# Tuning an antibody against a bacterial repeat domain-containing protein

The starting design is an antibody Fv that lies across the strands of its target, a bacterial repeat domain-containing protein from Flavobacterium. All structures and binding effects described here are computed predictions, not laboratory measurements.

Target sequence: MKKVVVFFLIVMTSMSCSNDDGNNFHYEYIPVDSVVLPSEFKKDSIYELPFKYVRPTTCHFFDGFYYDRNSNIRTIAIVNGVVEQDNCTTAPINPMTEILRFIPTTEASYIFKLWKGEDSNGNDIYDEIEVPVVP

Starting design: VH: QITLKESGPTLVKPTQTLTLTCSFSGFSLSTMFVAVGWIRQPPGKALEWLALIDYDDFKFHTTSLKTRLTISKDTSKNQVVLTMTNMDPVDTATYYCARADGDSWLPPSALDIWGQGTTVTVSS VL: ELVLTQPPSVSAAPGQKVTISCSGSSSVLRYTFVSWYQQLPGTAPKLLIYDNWEPSSGIPDRFSGSKSGTSATLGITGLQTGDEADYYCGTWDRRLKAGVFGGGTELTVL

The prefixes H: and L: mark the antibody's heavy and light chains, and residues without a prefix belong to the target. Numbering is sequential along each chain and follows no antibody scheme.

The heavy chain gathers around the target stretch from R101 to I103, where CDR-H3 makes backbone hydrogen bonds, H:F33 provides an aromatic surface and H:D56 forms a salt bridge with R101. The light chain covers the strand from F25 to Y29 and pairs opposite charges with D63 and R69. Each step makes one substitution in the running best, which at first is this starting design.

## CDR-L3 and the strand around F25

Step 1 makes L:R95->S in CDR-L3, and the variant is predicted to bind more weakly than the start. The arginine lies against F25 and hydrogen bonds to that residue's backbone, while its own backbone bonds to Y27. The serine variant cannot be placed reliably, so its contacts are unknown, but serine is plausibly too short to cover the F25 ring. Arginine stays.

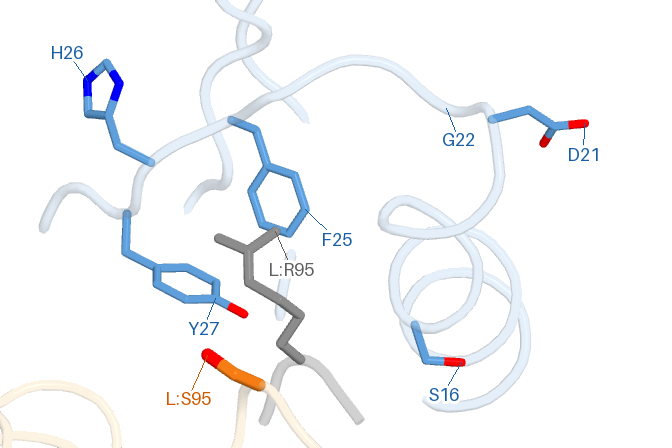
L:R95->S near F25, H26 and Y27, with the old side chain in gray, the new one in orange and target residues in blue. Each close-up shows one of several predicted models, with close polar atoms joined by dashes; the text follows the consensus of the predictions, so the two can differ.

## The heavy-chain loops around R101 and I103

In step 2, H:S104->P in CDR-H3 gives a design predicted to bind more weakly. The serine rests against Y67 and hydrogen bonds to the backbone of R101. No dependable pose emerges with proline, which lacks both a hydroxyl and a backbone NH and may bend the loop away from a suitable shape. The substitution is dropped.

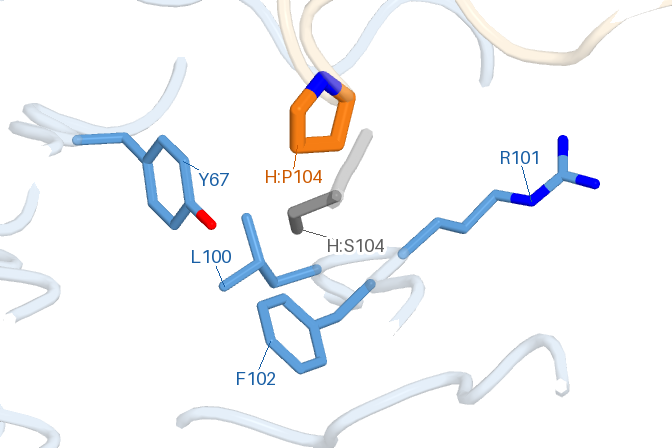
H:S104->P beside Y67, L100, R101 and F102.

Step 3, H:D103->G, is also predicted to bind more weakly. This CDR-H3 aspartate ties separate parts of the target together: it hydrogen bonds to Y67, forms a salt bridge with R74 and pairs backbone to backbone with I103. The variant's placement is uncertain, but glycine has no side chain to replace the carboxylate and may also loosen the loop. The start remains the running best.

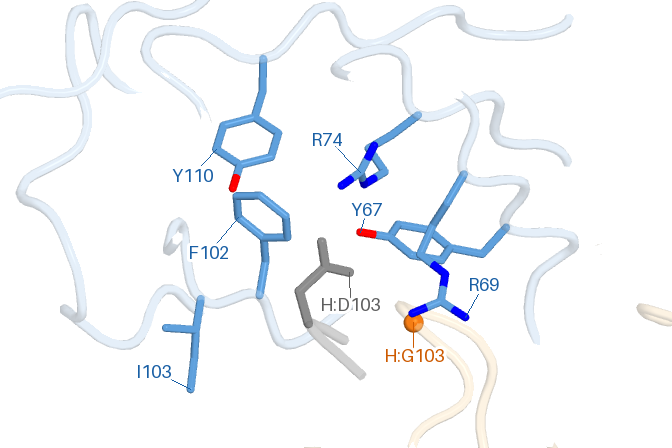
H:D103->G laid onto the earlier design's pose, among Y67, R74, F102 and I103.

With H:W105->N in step 4, the antibody is predicted to bind much more tightly. The tryptophan, also in CDR-H3, touches V6 and shares a backbone hydrogen bond with R101. Asparagine keeps that bond, adds one from its side chain to the R101 backbone and settles against R101. The pose shifts, bringing H:L106 onto L100, while H:S104 loses its bond to the R101 backbone.

A small amide is well suited to the exposed backbone groups of a strand, and removing the bulky indole probably lets the loop seat differently. H:N105 is carried forward in the new running best.

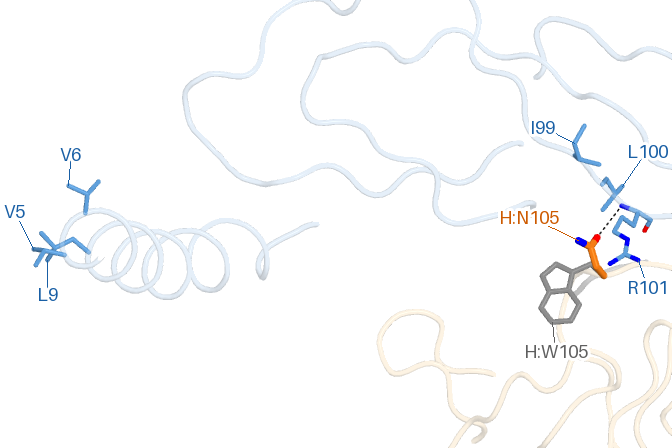
H:W105->N with V6, I99, L100 and R101.

Step 5 tries H:D103->T, which is predicted to bind much more weakly than the running best. Here the aspartate holds its polar links to Y67, R74 and I103 and also fits against Y67 and F102. The threonine variant yields no trustworthy pose. Threonine can form hydrogen bonds, but it is neutral and branched near the backbone, so the loss may reflect charge, shape or both. Aspartate is retained.

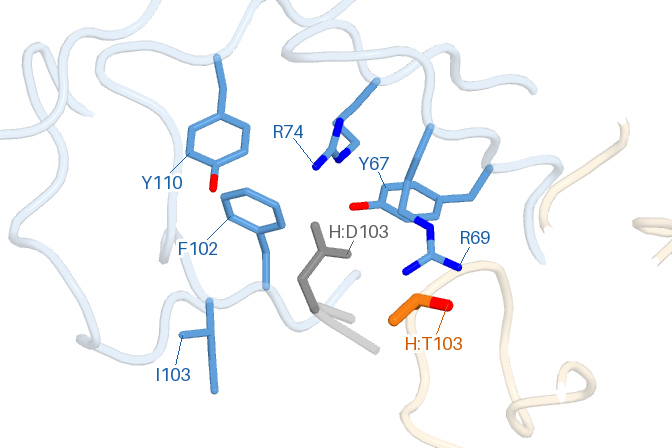
H:D103->T superimposed on the earlier design's pose, near Y67, R74, F102 and I103.

After H:M32->G in CDR-H1, step 6 is predicted to bind more tightly. Methionine leans on the target loop residue I46, whereas glycine only grazes I103. The neighboring H:F33 now reaches I46, so that hydrophobic side chain still has a partner. Glycine may give the aromatic ring the room or backbone freedom to fit better, which is a reason to check the neighbors whenever a side chain is removed. H:G32 joins H:N105 in the running best.

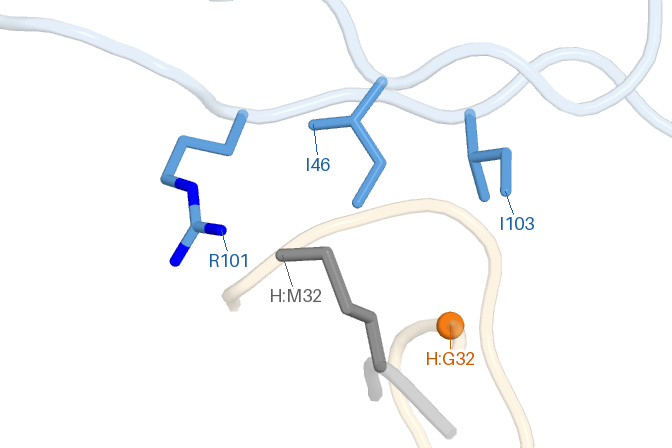
H:M32->G next to I46, R101 and I103.

Step 7 introduces H:D103->V, and the result is predicted to bind much more weakly. Valine touches Y67 but keeps none of the aspartate's polar links to Y67, R74 or I103. As the pose shifts, H:N105 loses its backbone pairing with R101 and H:S104 moves from Y67 to R101. New hydrogen bonds, from H:Y55 to R101 and from H:N105 to the I99 backbone, evidently do not compensate.

Valine is discarded. Like glycine and threonine, it lacks the carboxylate, which suggests that the pairing with R74 and Y67 is what this position needs.

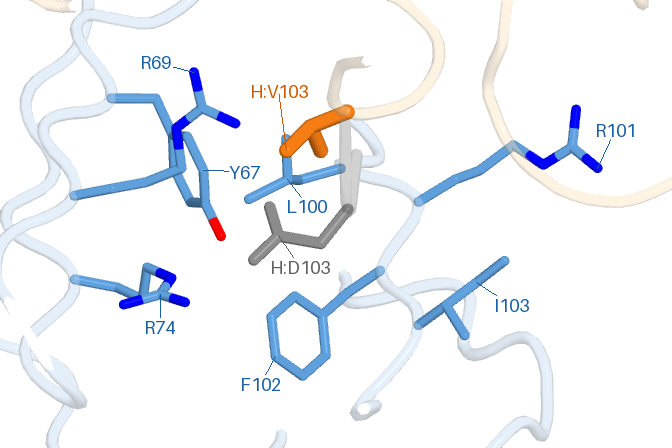
H:D103->V with Y67, R74, R101, F102 and I103.

## The rim of the interface

For step 8, the framework substitution L:Y50->F is predicted to bind about as tightly as the running best. Tyrosine lies against R69, and phenylalanine only brushes it. Neither the hydroxyl nor the closer contact appears to contribute much, and tyrosine is kept.

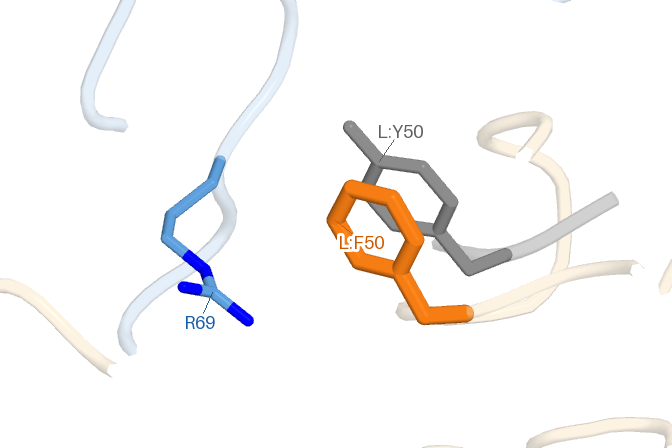
L:Y50->F beside R69.

Step 9, H:K59->H in CDR-H2, leaves predicted binding essentially unchanged. Neither lysine nor histidine makes a consistent contact with the target. The pose does shift, and the backbone of L:R95 loses its hydrogen bond to Y27 at no evident net cost. The running best keeps lysine.

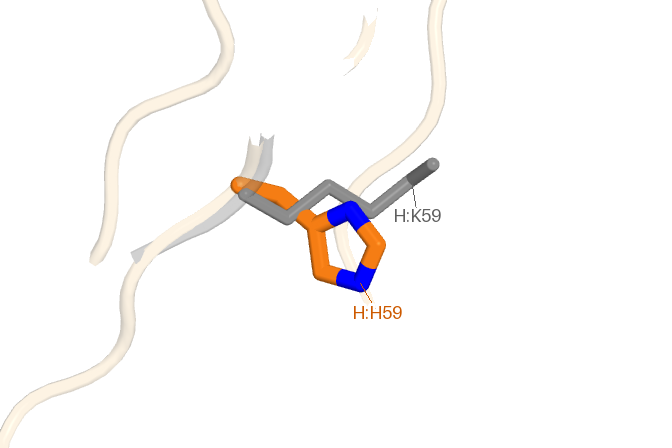
H:K59->H with the old binder laid onto the new pose and no target residue close enough to draw.

## The CDR3 loops from F25 to Y67

In step 10, the CDR-L3 variant L:R94->F is predicted to bind much more weakly. Arginine forms a salt bridge with D63, hydrogen bonds to its backbone and rests against V79. The modelled position of the variant is too uncertain to interpret. Phenylalanine could in principle suit V79, but it offers D63 neither a charge nor a side-chain donor, which likely explains the loss. Arginine remains.

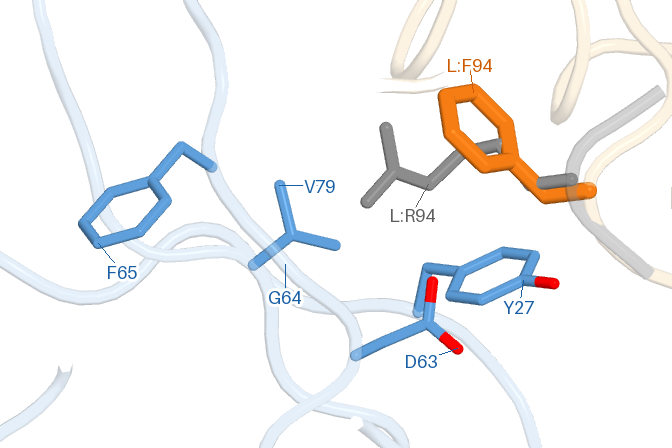
L:R94->F placed on the earlier design's pose, near Y27, D63, F65 and V79.

Step 11 makes L:R95->L, and the design is predicted to bind about as tightly as before. Leucine preserves the contact with F25, although the backbone hydrogen bond to Y27 disappears. Set beside the serine of step 1, this suggests that enough hydrocarbon to cover F25 matters more here than positive charge. With no gain, leucine is not adopted.

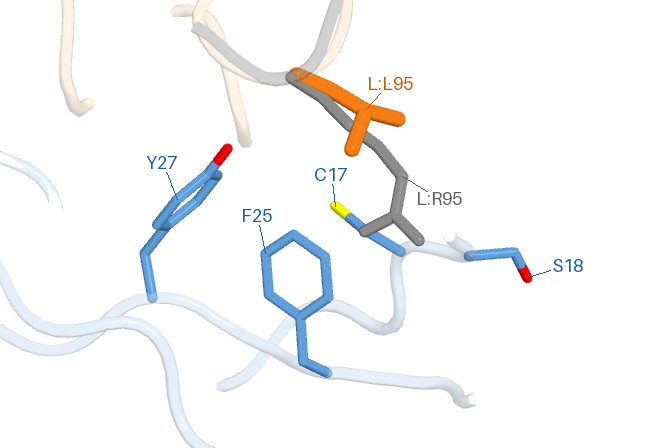
L:R95->L near F25 and Y27, with the old binder laid onto the new pose.

With H:S104->I in step 12, the antibody is predicted to bind much more weakly. Serine sits against Y67, whereas isoleucine meets R101 in a shifted pose. H:D103 loses its hydrogen bond to Y67, and H:F33 comes away from R101 and F102. H:D101 and H:D103 gain salt bridges with R69, but these do not offset the damage.

Taken with proline, the result implies that this position needs a small residue that leaves the loop's seating undisturbed. Serine stays.

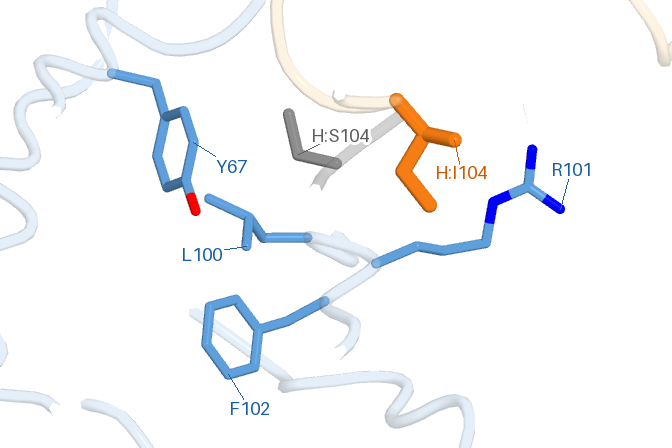
H:S104->I among Y67, L100, R101 and F102.

## The light-chain loops along Y66 and F25

Step 13 brings L:F33->N into CDR-L1, and this variant is predicted to bind more tightly. Phenylalanine lies over Y66, Y67 and D68. Asparagine still touches Y66 and now hydrogen bonds both to it and to the Y67 backbone. Nearby, L:Y31 reaches V79, while L:D51 meets D68 and bonds to the R69 backbone. In exchange, H:D103 loses its packing against Y67 and L:R94 its bond to the D63 backbone.

As in step 4, a compact amide seems to satisfy polar groups on a strand that an aromatic side chain leaves unpaired. L:N33 enters the running best.

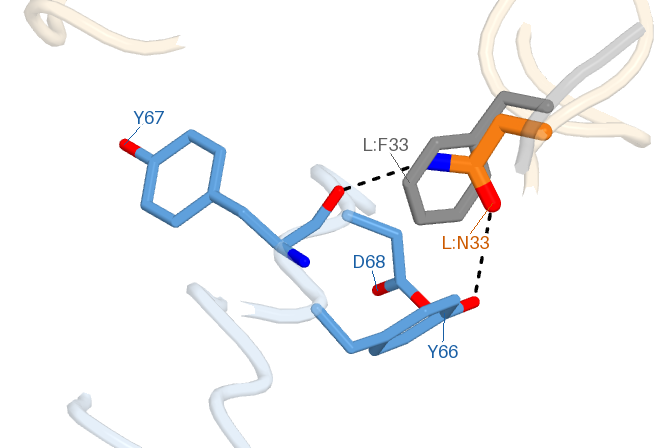
L:F33->N against Y66, Y67 and D68.

In step 14, L:R95->M makes no appreciable difference to predicted binding. Methionine stays against F25 but lacks the hydrogen bonds to the F25 backbone and to Y27. This agrees with the leucine result and again points to contact with the ring as the position's main contribution. Arginine is retained.

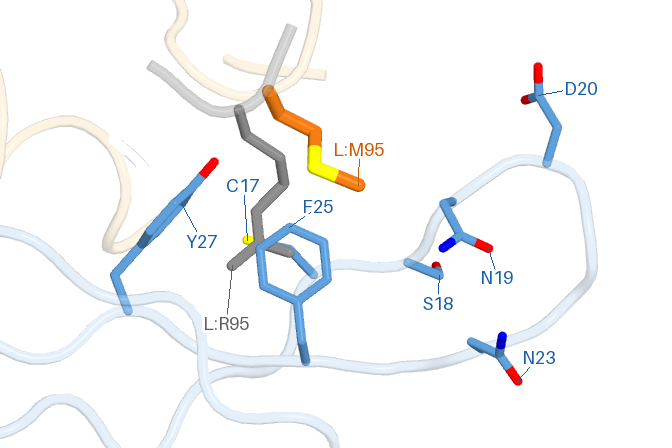
L:R95->M with N23, F25 and Y27.

## What the target wants from a binder

The best design of the series comes from step 13. It combines H:W105->N, H:M32->G and L:F33->N, has a confidently modelled interface and is predicted to bind much more tightly than the start.

Final design: VH: QITLKESGPTLVKPTQTLTLTCSFSGFSLSTGFVAVGWIRQPPGKALEWLALIDYDDFKFHTTSLKTRLTISKDTSKNQVVLTMTNMDPVDTATYYCARADGDSNLPPSALDIWGQGTTVTVSS VL: ELVLTQPPSVSAAPGQKVTISCSGSSSVLRYTNVSWYQQLPGTAPKLLIYDNWEPSSGIPDRFSGSKSGTSATLGITGLQTGDEADYYCGTWDRRLKAGVFGGGTELTVL

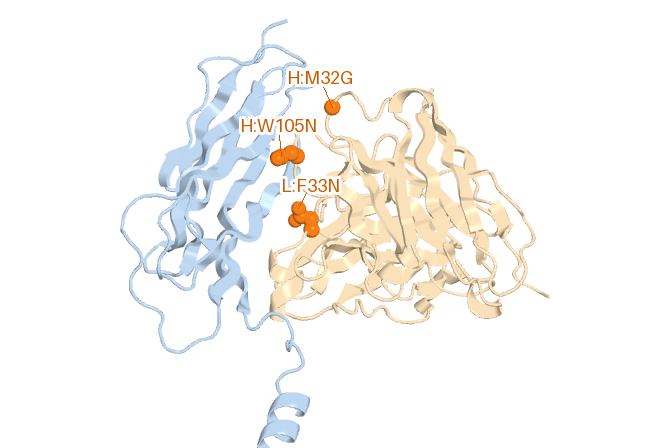
The whole final complex, with the target in pale blue, the binder in pale orange and the side chains that differ from the start as orange spheres.

The predictions favor matched charges at the anchoring positions: aspartate at H:103, facing R74 and Y67, and arginine at L:94, facing D63. Along the strands they prefer asparagine to the original aromatics at H:105 and L:33, where it can bond to the backbones of R101 and Y67, respectively. They also favor small residues at H:104, where serine fits against Y67, and at H:32, where glycine appears to let H:F33 span I46 and the stretch from R101 to I103.

At L:95, a side chain long enough to cover F25 seems sufficient, whether arginine, leucine or methionine. L:50 and H:59 each tolerate the one alternative tried. The changes to avoid, according to the predictions, are removing either anchoring charge, putting a bulky or rigid residue at H:104 and shortening L:95 to serine.